User: The target is a SnoaL-like domain-containing protein from Alcaligenaceae: MEHHLDADMPAIHTICKDLAVRTACLVDQQNYEALVQLFTPDASLVRPGGEPLVGRAQILASYQSKPKERLTRHFVTNSVVYEADLHSARMTSYVLLWSAAADSPLEAFGRKADARQVAGQFDDYLVRTEEGWRIAQRSASFQMYRE

The starting design is an antibody Fv: VH: QVQLQESGPGLVAPSQSLSITCTVSGFSLFFFNVNWVRQPPGKGLEWLGMIGKNGGANYNSALKSRLSISKDNSKSQVFLKMNSLHTDDTARYYCARERLNGVKYWGQGTTVTVSS VL: DIVLTQSPASLSASVGETVTITCRASGNVYKRLAWYQQKQGKSPQLLVYYTDRLADGVPSRFSGSGSGTQYSLKINSLQPDDFGSYYCQHLFSPYTFGGGTKLEIK

How does it sit on the target?

Advisor: It lies across a patch of strands and adjoining loops. With each chain numbered sequentially, heavy Phe31 and Phe32 rest against target Tyr82, while heavy Arg97 and Arg99 form salt bridges with target Glu83. Heavy Leu100 nestles among target Glu83, Ala84, Asp85, Ala89 and Tyr125, and light Tyr50 covers target Tyr125 and Val127. Every structure and effect here is predicted, and none comes from measurement.

User: What does heavy F31G do?

Advisor: The variant is predicted to bind far more weakly. In CDR-H1, heavy Phe31 lays its ring against target Tyr82. Glycine has no side chain to offer and loosens the backbone, which may be why no reliable pose emerges.

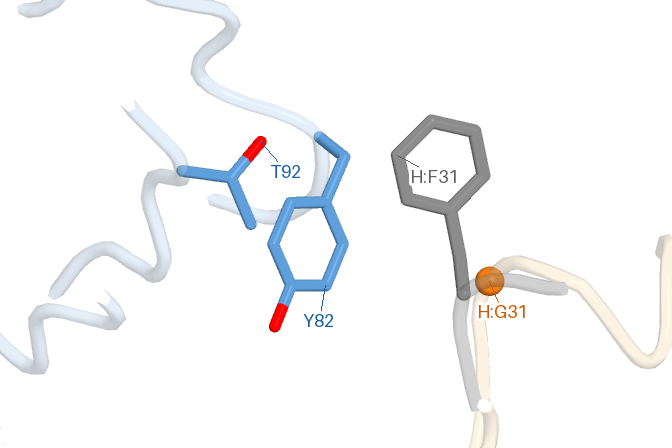
Heavy F31G is overlaid on the parent's pose, with the old side chain gray, the new residue orange, and target Tyr82 and Thr92 blue. Throughout, dashed lines are the polar contacts of just the one model drawn; some don't hold up in repeat predictions, and the text doesn't count them.

User: And heavy L100R?

Advisor: Predicted affinity is much lower. Heavy Leu100, in CDR-H3, fits between target Glu83 and Tyr125 and hydrogen-bonds to both through its backbone. The arginine variant cannot be placed with confidence, plausibly because a long, charged side chain suits this snug site poorly.

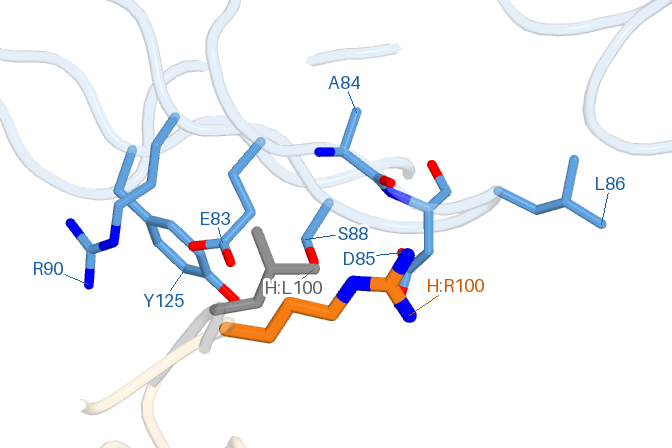
Heavy L100R is overlaid on the parent's pose near target Glu83, Arg90 and Tyr125.

User: What about light R53H?

Advisor: This is expected to be a stronger binder, and it becomes the parent. Light Arg53, in CDR-L2, touches target His87 and hydrogen-bonds to its backbone. Histidine keeps the packing without that bond, and the backbone of heavy Leu100 gains a hydrogen bond to target Arg90. The compact ring may let the interface settle more comfortably.

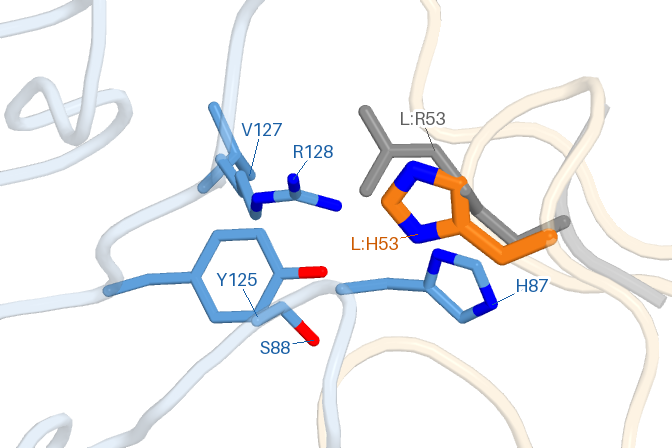
Light R53H is shown with target His87, Ser88 and Val127.

User: How does heavy R99Y fare?

Advisor: Predicted affinity is about the same, so the parent stays. In this parent, heavy Arg99 of CDR-H3 lies against target Glu83 and hydrogen-bonds to the backbone of target Ala84. Tyrosine retains only the packing, suggesting that a broad ring can make up for the missing bond.

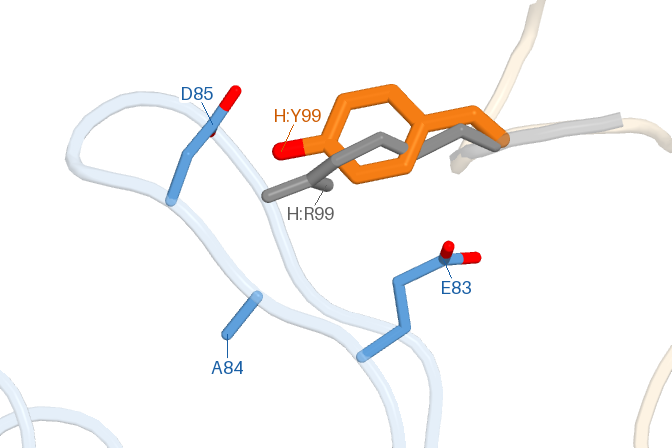
Heavy R99Y appears beside target Glu83, Ala84 and Asp85.

User: And heavy R99I?

Advisor: It is expected to be a far weaker binder. No dependable pose remains to show what becomes of arginine's contacts with target Glu83 and Ala84. Since tyrosine is tolerated, lost charge alone is an unlikely cause; isoleucine's shorter, branched shape may be the trouble.

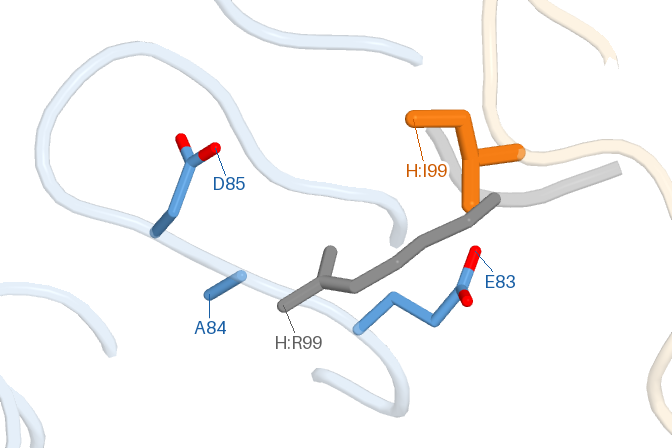
Heavy R99I is overlaid on the parent's pose beside target Glu83, Ala84 and Asp85.

User: What happens with heavy E98R?

Advisor: Predicted affinity is far lower. Heavy Glu98, in CDR-H3, only grazes target Glu83, and the variant has no trustworthy pose, so contacts do not explain the drop. Placing another arginine between heavy Arg97 and Arg99 might disturb the loop through charge repulsion.

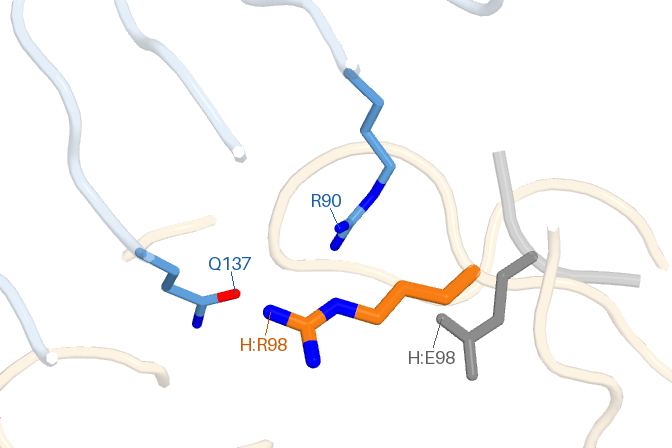
Heavy E98R is shown with target Arg90 and Gln137.

User: What if the step is heavy F31W?

Advisor: The variant is predicted to bind about as tightly as the parent and is not carried forward. Tryptophan keeps the contact with target Tyr82 and also reaches target Val80, but heavy Lys53 loses its hydrogen bond to that tyrosine. Gain and loss may cancel.

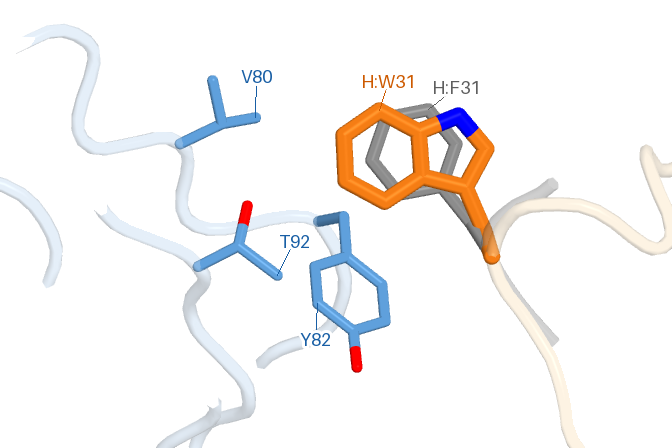
Heavy F31W appears with target Val80, Tyr82 and Thr92.

User: How about heavy R97G?

Advisor: This one is predicted to bind much more weakly. Glycine removes the CDR-H3 side chain that forms a salt bridge with target Glu83, and the complex has no convincing arrangement. That charge pair probably anchors the loop.

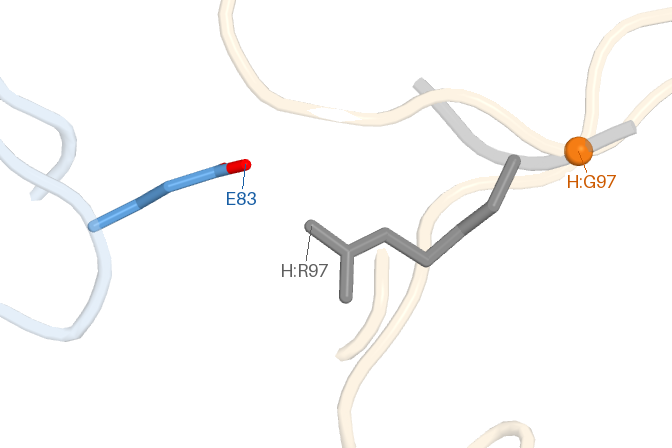
Heavy R97G is shown beside target Glu83.

User: And heavy R97H?

Advisor: Predicted affinity is again far lower, and the pose is uncertain. Histidine is shorter than arginine and mostly uncharged at neutral pH, so it likely cannot replace the salt bridge to target Glu83 either.

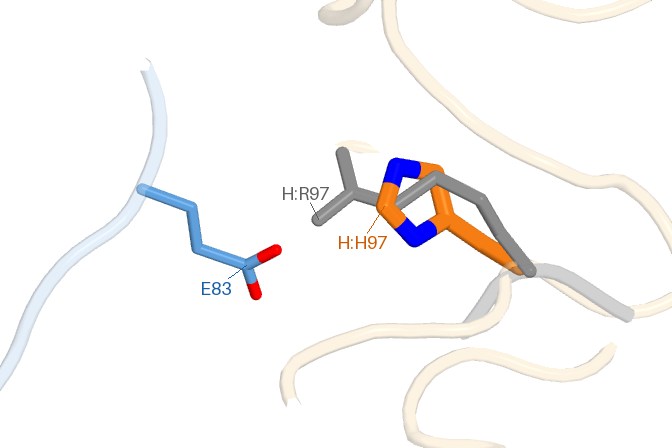
Heavy R97H is shown beside target Glu83.

User: What does heavy F32L do?

Advisor: It is expected to be a weaker binder. Leucine touches target Tyr82 and Glu83 from CDR-H1, as phenylalanine does, but the surroundings shift. Heavy Lys53 loses its hydrogen bond to target Tyr82, and heavy Leu100 trades its backbone bond to target Arg90 for one to Tyr125. A new salt bridge from heavy Glu98 to target Arg90 apparently does not compensate. The flat ring may hold the neighboring loops in better register.

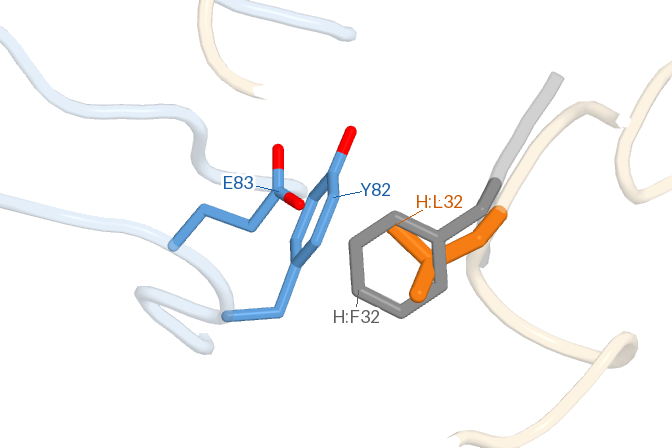
Heavy F32L appears with target Tyr82 and Glu83.

User: What about light Y50N?

Advisor: The variant is predicted to bind more weakly. Light Tyr50, in CDR-L2, spreads over target Tyr125 and Val127, whereas asparagine hardly reaches them. Heavy Leu100 also loses its packing against target Ala84 and Tyr125, though heavy Phe31 picks up target Val80. A small polar amide seems a poor cover for this largely hydrophobic patch.

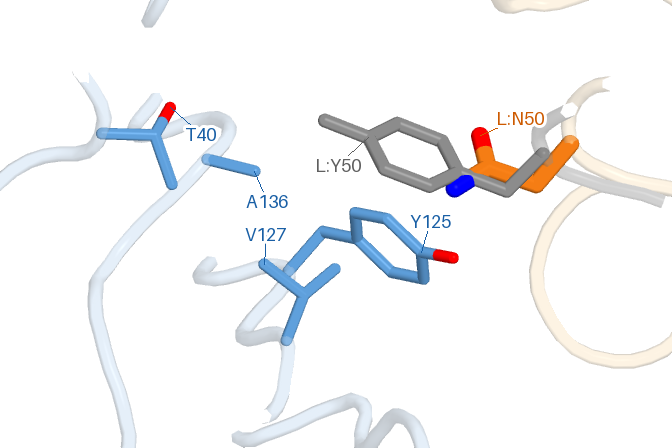
Light Y50N is shown with target Tyr125, Val127 and Ala136.

User: How does heavy L100Y fare?

Advisor: Predicted affinity is much lower. Leucine's close fit between target Glu83, Ala89 and Tyr125 gives way to a complex with no reliable pose. The longer, rigid tyrosine probably does not fit the space.

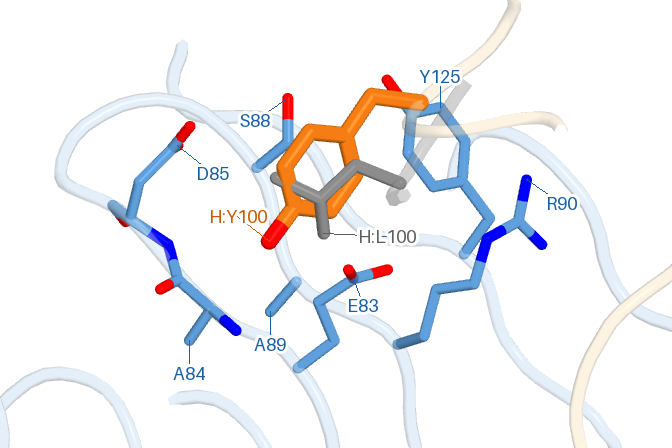
Heavy L100Y appears among target Glu83, Ala89, Arg90 and Tyr125.

User: And heavy L100W?

Advisor: It too is expected to be a far weaker binder. Tryptophan reaches target Ser88 and Arg90 but gives up leucine's packing against target Ala84 and Asp85, along with its backbone hydrogen bonds. The bonds from heavy Arg99 to target Ala84 and from light Tyr49 to target Asp85 also disappear. Despite new contacts elsewhere, the bulk seems to push the loop out of place.

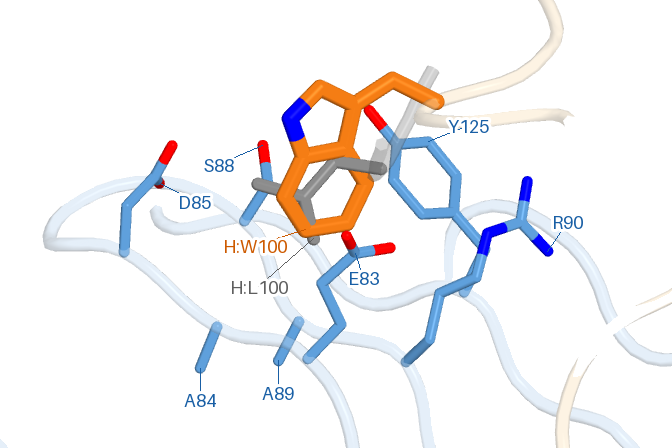
Heavy L100W appears among target Glu83, Ser88, Arg90 and Tyr125.

User: What happens with heavy N101M?

Advisor: The variant is predicted to bind more tightly and becomes the parent. Both side chains lean on target Tyr125 from CDR-H3, but flexible, nonpolar methionine is plausibly the better partner for an aromatic ring. Light Arg32 also exchanges its packing against target Gln137 for a hydrogen bond to the backbone of target Ala136, which may contribute.

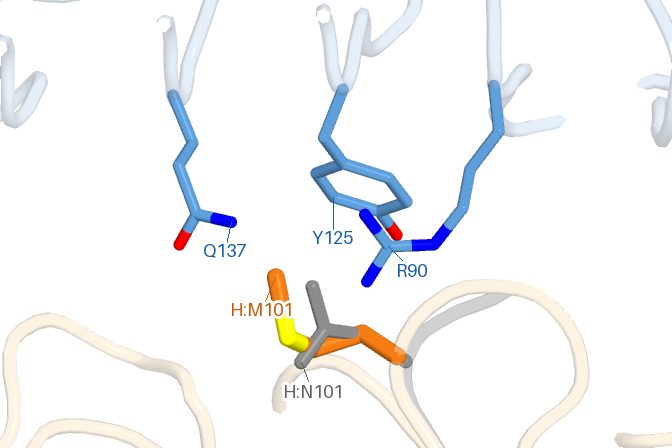
Heavy N101M is shown with target Arg90, Tyr125 and Gln137.

User: What about heavy R99Q?

Advisor: Predicted affinity is lower, so the parent stays. Here heavy Arg99 lies along target Glu83, forms a salt bridge with it and hydrogen-bonds to the backbone of target Ala84. Glutamine merely brushes that glutamate, apparently supplying neither arginine's charge nor tyrosine's broad surface.

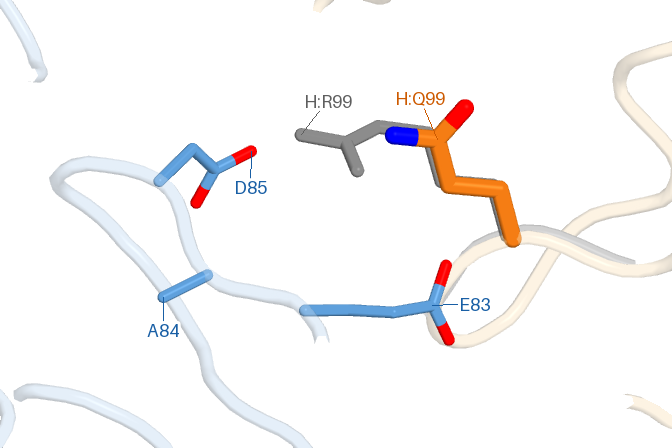
Heavy R99Q appears beside target Glu83, Ala84 and Asp85.

User: Which design is best overall?

Advisor: The one carrying light R53H/heavy N101M, which is predicted to bind far more tightly than the starting design and has a confidently modelled interface.

Its sequence is: VH: QVQLQESGPGLVAPSQSLSITCTVSGFSLFFFNVNWVRQPPGKGLEWLGMIGKNGGANYNSALKSRLSISKDNSKSQVFLKMNSLHTDDTARYYCARERLMGVKYWGQGTTVTVSS VL: DIVLTQSPASLSASVGETVTITCRASGNVYKRLAWYQQKQGKSPQLLVYYTDHLADGVPSRFSGSGSGTQYSLKINSLQPDDFGSYYCQHLFSPYTFGGGTKLEIK

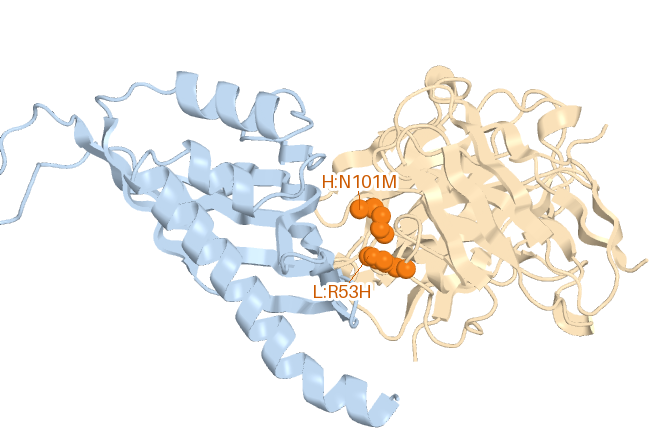
The whole final complex has the target in pale blue, the binder in pale orange, and the side chains of light R53H/heavy N101M as orange spheres.

User: What does this target want from a binder?

Advisor: The predictions favor a CDR-H3 fitted closely around target Glu83, with arginine at heavy 97 for the salt bridge and leucine at heavy 100 for the snug site beside it. Heavy 99 appears to need a side chain that can lie along that glutamate, either arginine or tyrosine.

Around this center, they favor aromatic rings at heavy 31 and 32 against target Tyr82, tyrosine at light 50 and methionine at heavy 101 against target Tyr125, and histidine at light 53 against target His87.

They argue against stripping away the rings at heavy 31, heavy 32 or light 50, shortening heavy Arg97, and turning heavy Glu98 into arginine. They also disfavor isoleucine or glutamine at heavy 99, and arginine or a bulky aromatic in place of heavy Leu100.